# Mutating a nanobody against a recombinase catalytic domain

The target was a resolvase/invertase-type recombinase catalytic domain-containing protein from Pedobacter, possibly one domain of a longer chain. The site comprised strands rich in hydrophobic residues, together with neighboring helices and loops that carry several charges. Binding was judged by scoring predicted structures, so every structure and outcome here was computed rather than measured.

Target sequence: MKEEKFAFGYMRVDNVHDDSVVNEKLKQLKDHCDIHKIEMPMIFAENKAVSGNFTGNAWKDLEMTLAHAEGRVQSIIVNDRDSLTKDMGVYLLKERELKEKYGVTIDIADGKSLKIDHSKGISIN

Starting nanobody: EVQLVESGGGVVQPGGSLRLSCVASRIALSIGSVAWYRQTPGNQRDWLATITTNNIPIYADSVKGRFTVSRDNAKNTVYLQMNSLRPEDTALYYCRDKSFNYWGQGTLVTVSS

The two are predicted to dock like this:
């Protein structure tokens, strides 16, 4: 039988307490999820200045939560690959680790991979 | 400025129950998931449970089956129902907005015979 699964959002921003910066990046994640019919009921956010390469506290919280989610998480939605790491080797190793350990993939919400044609209607959050 | 305020702590006998509340002020918290933590003297804060924006609970193994987390979005409140309390559950209990890393000041729970 089909299991209901959902996604986690992860973003790095200049200031997690600045609503305008946060909402801009969050909208990108929500738009991706709306288009692909993905439920994303949880997001993890942290400051760029103290994170990167999967070392930040919000990323560590994300992985801890994955370990207790009992396989219910299908993917991690992120704004772009460079916001996780600029080292492609580090990215590929982490992607493999997430897949093998939790069955989780990374989805990039970069708009370029998701050609949204707003002339036919509006994707609305 | 987002504020999280815990309440419902107190003194209870072993085997008893308590319900903690976490009330958020301001709008930013309403779109995030909330987690409960506790801290005993001399130790780091331990994660207990998380409730997602659509009411999906996730529990640490140490409290699964005894604690229940829930949320009432109309009241902007998250609850932690604690049953079958034990002396080792004595701690300062915190709620935390996981999305934007806001913490409450804590509410004390004492379980003593």
């Amino acid at each position: 039988m089909k299991e209901e699964k959902f996604a986690f959002g992860y973003m790095r921003v200049d200031n997690v307490h600045d609503d305008s910066v946060v909402n801009e990046k969050l909208k990108q994640l929500k738009d991706h999820c709306d288009i692909h019919k993905i439920e994303m009921p949880m997001i993890f956010a942290e400051n760029k200045a103290v994170s990167g390469n999967f070392t930040g506290n919000a990323w560590k919280d994300l992985e801890m939560t994955l370990a207790h989610a009992e396989g219910r998480v299908q993917s991690i939605i992120v704004n772009d690959r460079d916001s996780l790491t600029k080292d492609m080797g580090v990215y590929l190793l982490k992607e493999r680790e997430l897949k093998e350990k939790y069955g989780v993939t990374i989805d990039i919400a970069d708009g370029k991979s998701l050609k949204i044609d707003h002339s036919k209607g509006i994707s609305i959050n | 400025e987002v504020q999280l305020v815990e309440s419902g702590g107190g003194v209870v006998q072993p085997g008893g129950s308590l319900r903690l509340s976490c009330v958020a002020s301001r709008i930013a918290l309403s779109i995030g998931s909330v987690a409960w933590y506790r801290q005993t003297p001399g130790n780091q804060r331990d994660w207990l449970a998380t409730i997602t924006t659509n009411n999906i609970p996730i529990y640490a193994d140490s409290v699964k089956g005894r604690f229940t987390v829930s949320r009432d979005n109309a009241k902007n409140t998250v609850y932690l129902q604690m049953n079958s309390l034990r002396p080792e559950d004595t701690a300062l209990y915190y709620c935390r907005d996981k999305s934007f890393n806001y913490w409450g000041q804590g509410t004390l729970v004492t379980v003593s015979s």

Numbering runs sequentially along each chain and follows no antibody scheme. Every mutation was in the nanobody, and each variant was built on and compared with the baseline, the best design up to that point.

## CDR2 and its surroundings

N55G raised predicted affinity and became the baseline. Neither asparagine nor glycine at this CDR2 position made a lasting target contact, though the binder's F100 newly packed against target A45. Glycine may have eased a turn in the loop, but the contacts offered no clear explanation.

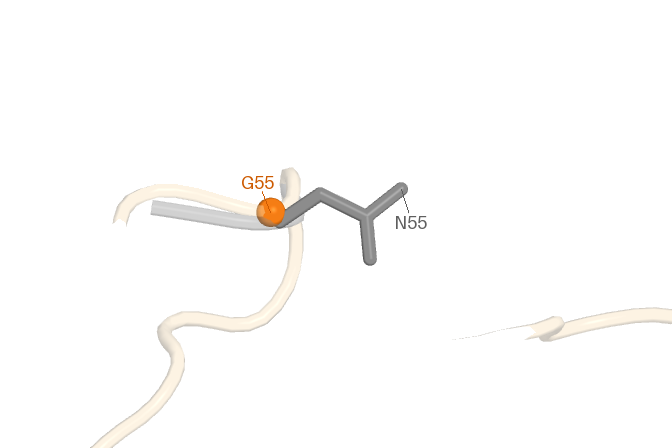
N55G, with no target residue near enough to draw; close-ups show the old side chain in gray, the new in orange and target residues in blue. The close-ups each come from a single predicted structure, whose polar contacts are dashed; the text follows the consensus of the predictions, so the two can differ.

With I56W, predicted affinity rose, and the mutation was kept. Isoleucine had reached only target F6, whereas tryptophan lay against F6, F8, A69, R72 and V73. The broad ring probably covered enough of this largely hydrophobic patch to outweigh the loss of a backbone hydrogen bond from binder P57 to target R72.

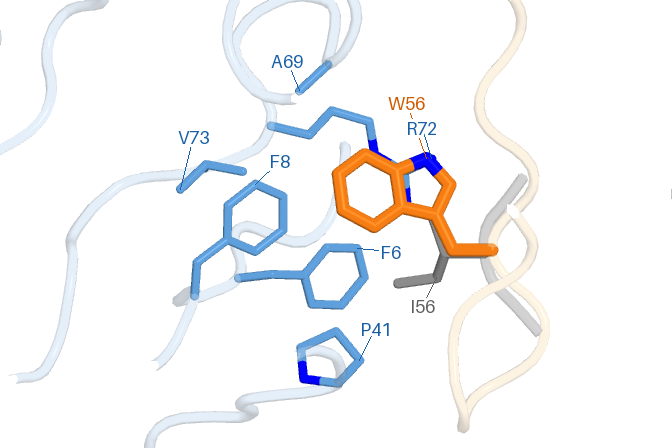
I56W with target F6, F8, P41, A69, R72 and V73.

Y59H lowered predicted affinity and was dropped. Both tyrosine and histidine only grazed target H68, so the contacts did not account for the decline.

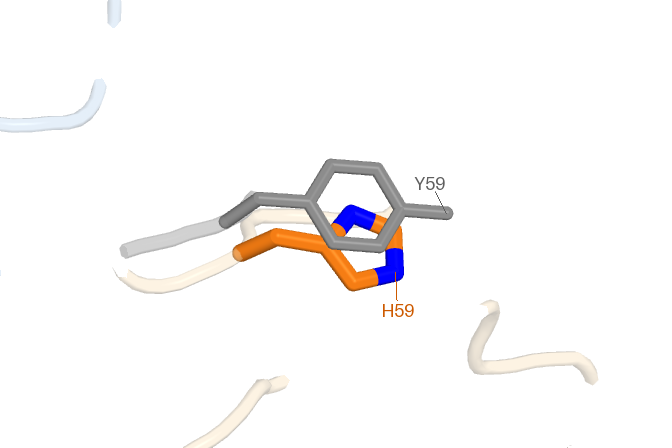
Y59H, with no target residue within drawing distance.

Predicted affinity fell for G32H with T53I, and the baseline stood. Position 32 in CDR1 had no stable target contact either way. I53 kept the backbone-to-backbone hydrogen bond with target P41 and packed against it, but lacked the hydroxyl for threonine's second bond to that backbone. Binder W56 gained contact with P41, while S99 stopped packing on target I43. The missing hydrogen bond was a plausible cost, although neither mutation was tested alone.

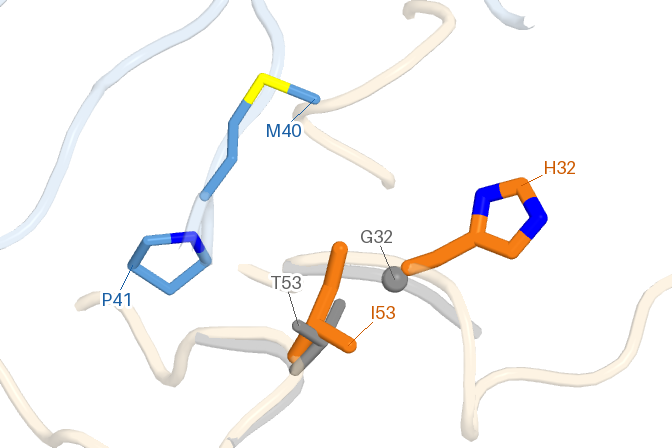
T53I and G32H with target M40 and P41.

W56M brought predicted affinity down and was set aside. Methionine still touched target F6, F8 and R72 but no longer A69 or V73. Binder P57 regained its bond to R72, and F100 lost its backbone bond to target H17. A slim, flexible chain apparently covered the patch less well than the ring.

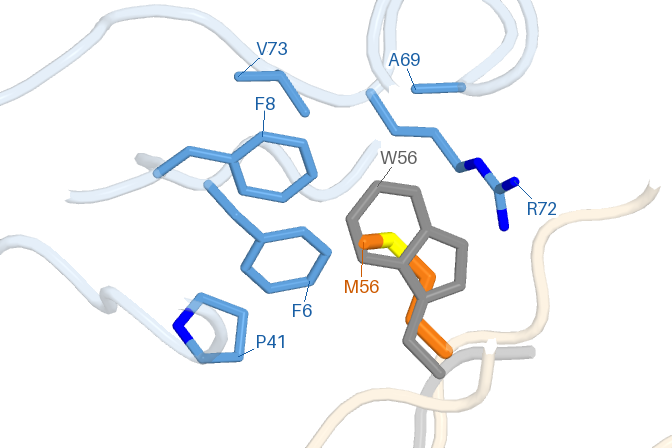
W56M with target F6, F8, P41, A69, R72 and V73.

## CDR3 along the target strand

K98D was discarded after predicted affinity fell. In the baseline, lysine packed on target M42 and formed a salt bridge with D61, whereas aspartate merely brushed M42 and I43. Binder S99 also lost its hold on I43, though I58 gained contact with target T65. A short acid could presumably replace neither lysine's long aliphatic stem nor its charge.

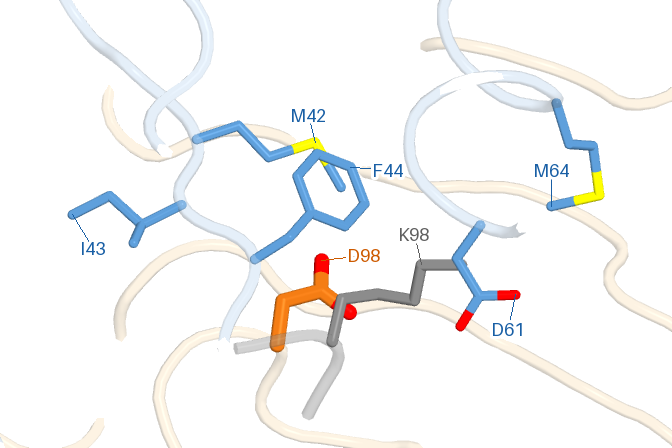
K98D with target M42, I43, F44, D61 and M64.

S99G left predicted affinity essentially unchanged, so the baseline kept serine. Serine had packed on target I43 and hydrogen-bonded to its backbone, while glycine scarcely reached it. Those interactions evidently added little on balance.

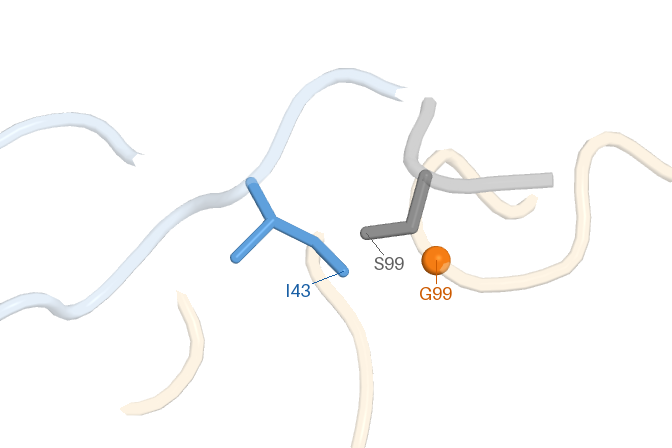
S99G with target I43.

For S99L, predicted affinity rose, making it the new baseline. Leucine gave up the hydrogen bond but still packed on target I43, and binder N101 gained a bond to the backbone of target A45. Together with the glycine result, this suggested that a larger nonpolar side chain offered more here than a hydroxyl, perhaps partly by repositioning the loop.

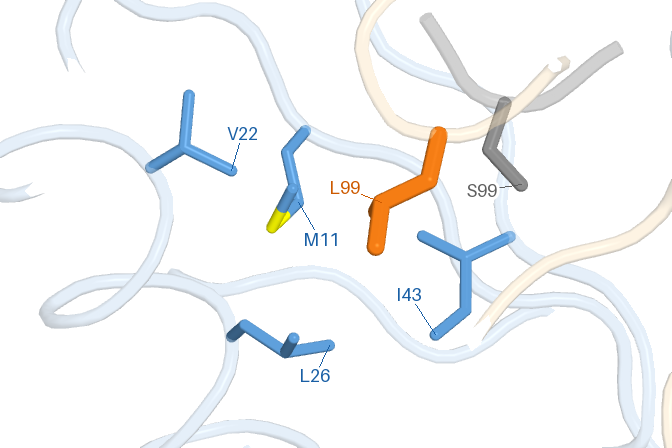
S99L with target M11, V22, L26 and I43.

## CDR2 and CDR3 across the site

N54D with F100V sent predicted affinity sharply down, and neither was kept. N54 had hydrogen-bonded to target E39 and packed on P41; aspartate instead placed a negative charge beside that glutamate, and neighboring T53 lost its contacts with P41. In CDR3, F100 had packed on target V22 and made a backbone bond to H17, whereas valine only skimmed H17. Charge repulsion and lost packing could both have contributed.

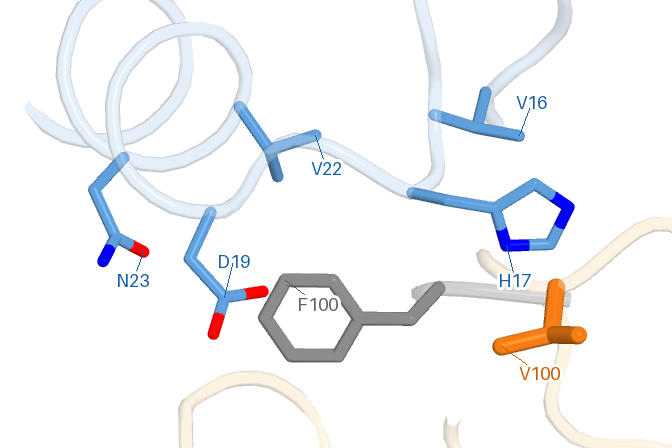
F100V with target V16, H17, D19, V22 and N23.

W56N caused a large fall in predicted affinity and was rejected. Of tryptophan's partners, asparagine retained only target F6, and the return of the bond from binder P57 to target R72 did not compensate. A small polar amide seemed a poor match for this nonpolar surface.

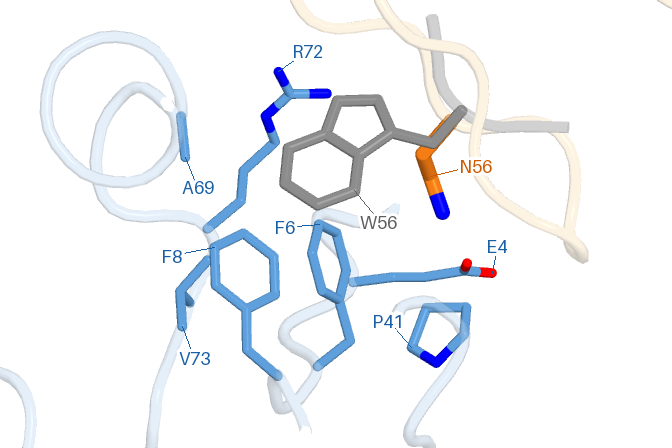
W56N with target E4, F6, F8, P41, A69, R72 and V73.

Predicted affinity dropped steeply with I58P, leaving the baseline in place. Isoleucine had rested on T65 and H68 in a target helix, which proline hardly reached, and binder W56 lost target V73. Proline's constrained backbone may have distorted CDR2 as well as removing packing.

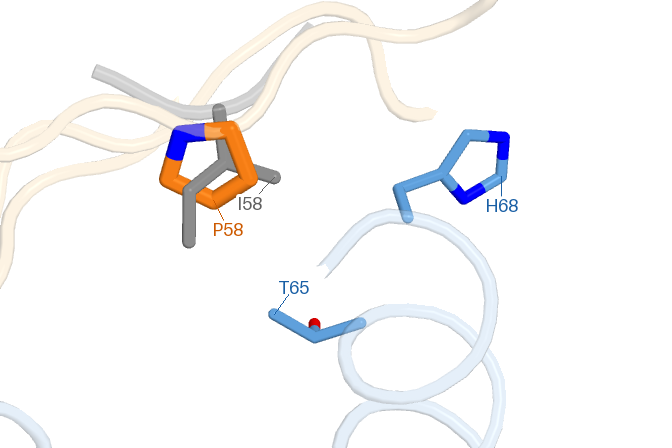
I58P with target T65 and H68.

G32H with F100K raised predicted affinity, and both were carried forward. H32 again made no persistent target contact. K100 preserved the backbone bond to target H17 and the packing on V22, while adding a salt bridge with D19. Lysine's stem could stand in for the ring as its tip met the acid, a likely source of the gain, but no variant separated the two mutations.

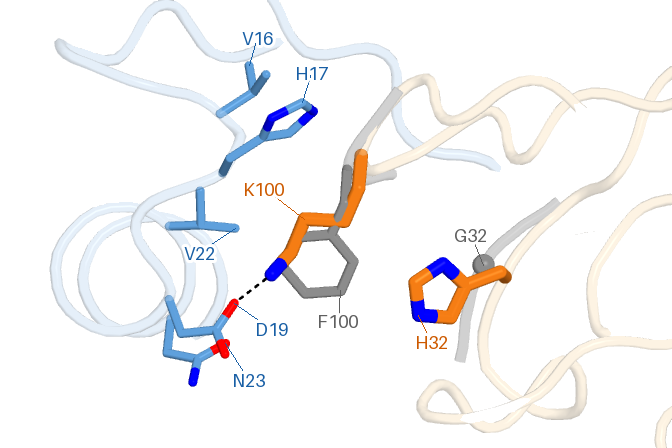
F100K and G32H with target V16, H17, D19, V22 and N23.

## CDR1 and CDR2 around target P41 and M42

S33L lowered predicted affinity greatly and was not retained. The baseline's serine packed on target M42 and hydrogen-bonded to the backbone of P41. Leucine touched M42 and I43 but could not make that bond. In CDR3, N101 lost its bond to target A45, while K100 gained one to the backbone of target V16, suggesting that the added bulk had shifted the fit.

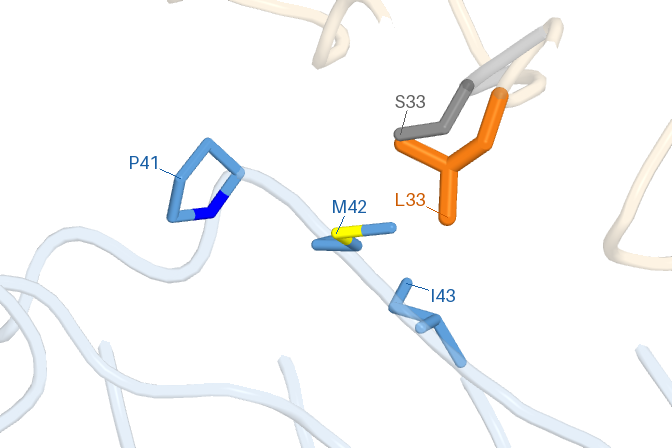
S33L with target P41, M42 and I43.

With S33R, predicted affinity fell a long way, and serine stayed. The complex could not be placed with confidence, so arginine's contacts were unknown. A long, charged side chain may have been hard to accommodate against the target strand.

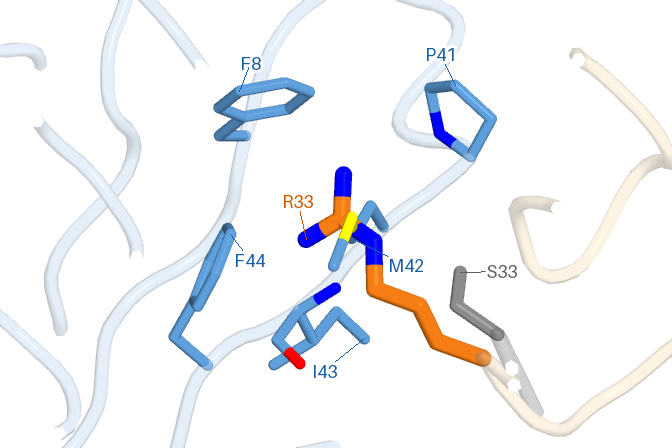
S33R laid onto the earlier design's pose, with target F8, P41, M42, I43 and F44.

S33T reduced predicted affinity and was dropped. Threonine kept both the bond to target P41 and the packing on M42, yet binder N101 again lost its bond to target A45. A hydroxyl alone was therefore insufficient, and even an extra methyl group may have disturbed the fit.

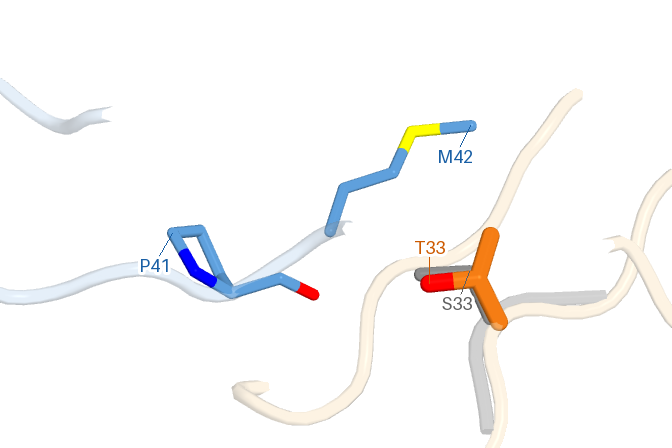
S33T with target P41 and M42.

Predicted affinity fell with the reversion W56I, so tryptophan remained. Isoleucine again reached only target F6. Binder P57 recovered its bond to target R72, while N54 lost its bond to E39. As with methionine and asparagine, reduced coverage of the patch was the likely cause.

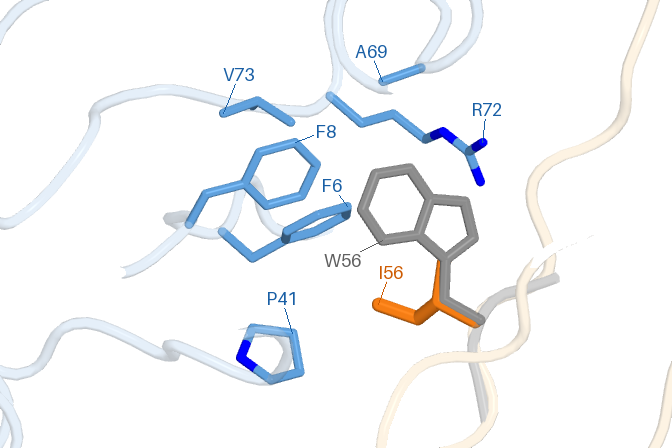
W56I with target F6, F8, P41, A69, R72 and V73.

T52L with K98A lowered predicted affinity, and the pair was discarded. L52 added target F6 to threonine's contacts with P41 and M42, but binder W56 lost F8 and V73, and I58 lost T65. A98 gave up the salt bridge with target D61 and made only glancing contact with M42, I43 and A45. Crowding in CDR2, the loss of lysine, or both could have been responsible.

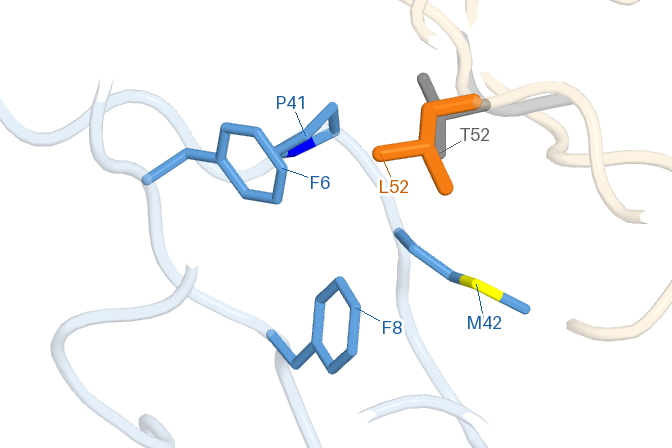
T52L with target F6, F8, P41 and M42.

For S33Y, predicted affinity declined, and the baseline was unchanged. Tyrosine packed on target P41, M42 and I43 and hydrogen-bonded to the backbone of I43 instead of P41. Binder N101 lost its bond to target A45, as it had with leucine and threonine. Extra local contact apparently did not repay the disturbance to CDR3.

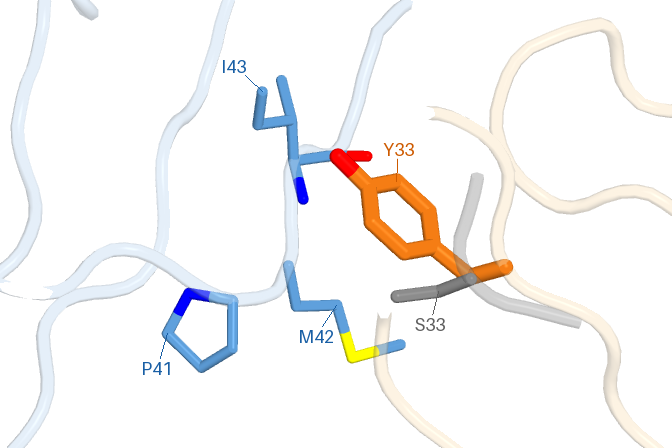
S33Y with target P41, M42 and I43.

## The interface as a whole

The best design carried G32H, N55G, I56W, S99L and F100K. Its predicted affinity was far above that of the starting nanobody, and its interface was modelled with confidence.

Final nanobody: EVQLVESGGGVVQPGGSLRLSCVASRIALSIHSVAWYRQTPGNQRDWLATITTNGWPIYADSVKGRFTVSRDNAKNTVYLQMNSLRPEDTALYYCRDKLKNYWGQGTLVTVSS

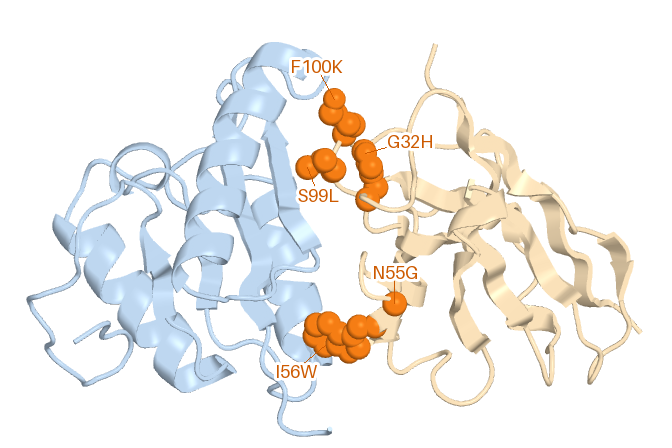
The final complex, with the target in pale blue, the binder in pale orange and side chains that differ from the start as orange spheres.

The predictions favored a large aromatic at binder position 56 to cover target F6, F8, A69, R72 and V73, with isoleucine at 58 against T65 and H68. Along the target strand, they favored a small serine at 33 and a nonpolar leucine at 99 against I43. The best design also used neutral polar T53 and N54 to hydrogen-bond with target P41 and E39, and lysines at 98 and 100 to combine packing with salt bridges to target D61 and D19. The evidence for 53, 54 and 100 came only from paired mutations. Binder W47 on target M64 and H68, K64 with target E70, and R96 with target D61 were present at both start and finish but were never varied.

The predictions argued against smaller side chains at 56, proline at 58, anything larger than serine at 33, and acids facing target D61 or, less certainly, E39. They favored added contact where it left the neighboring loops' hold on the target largely intact.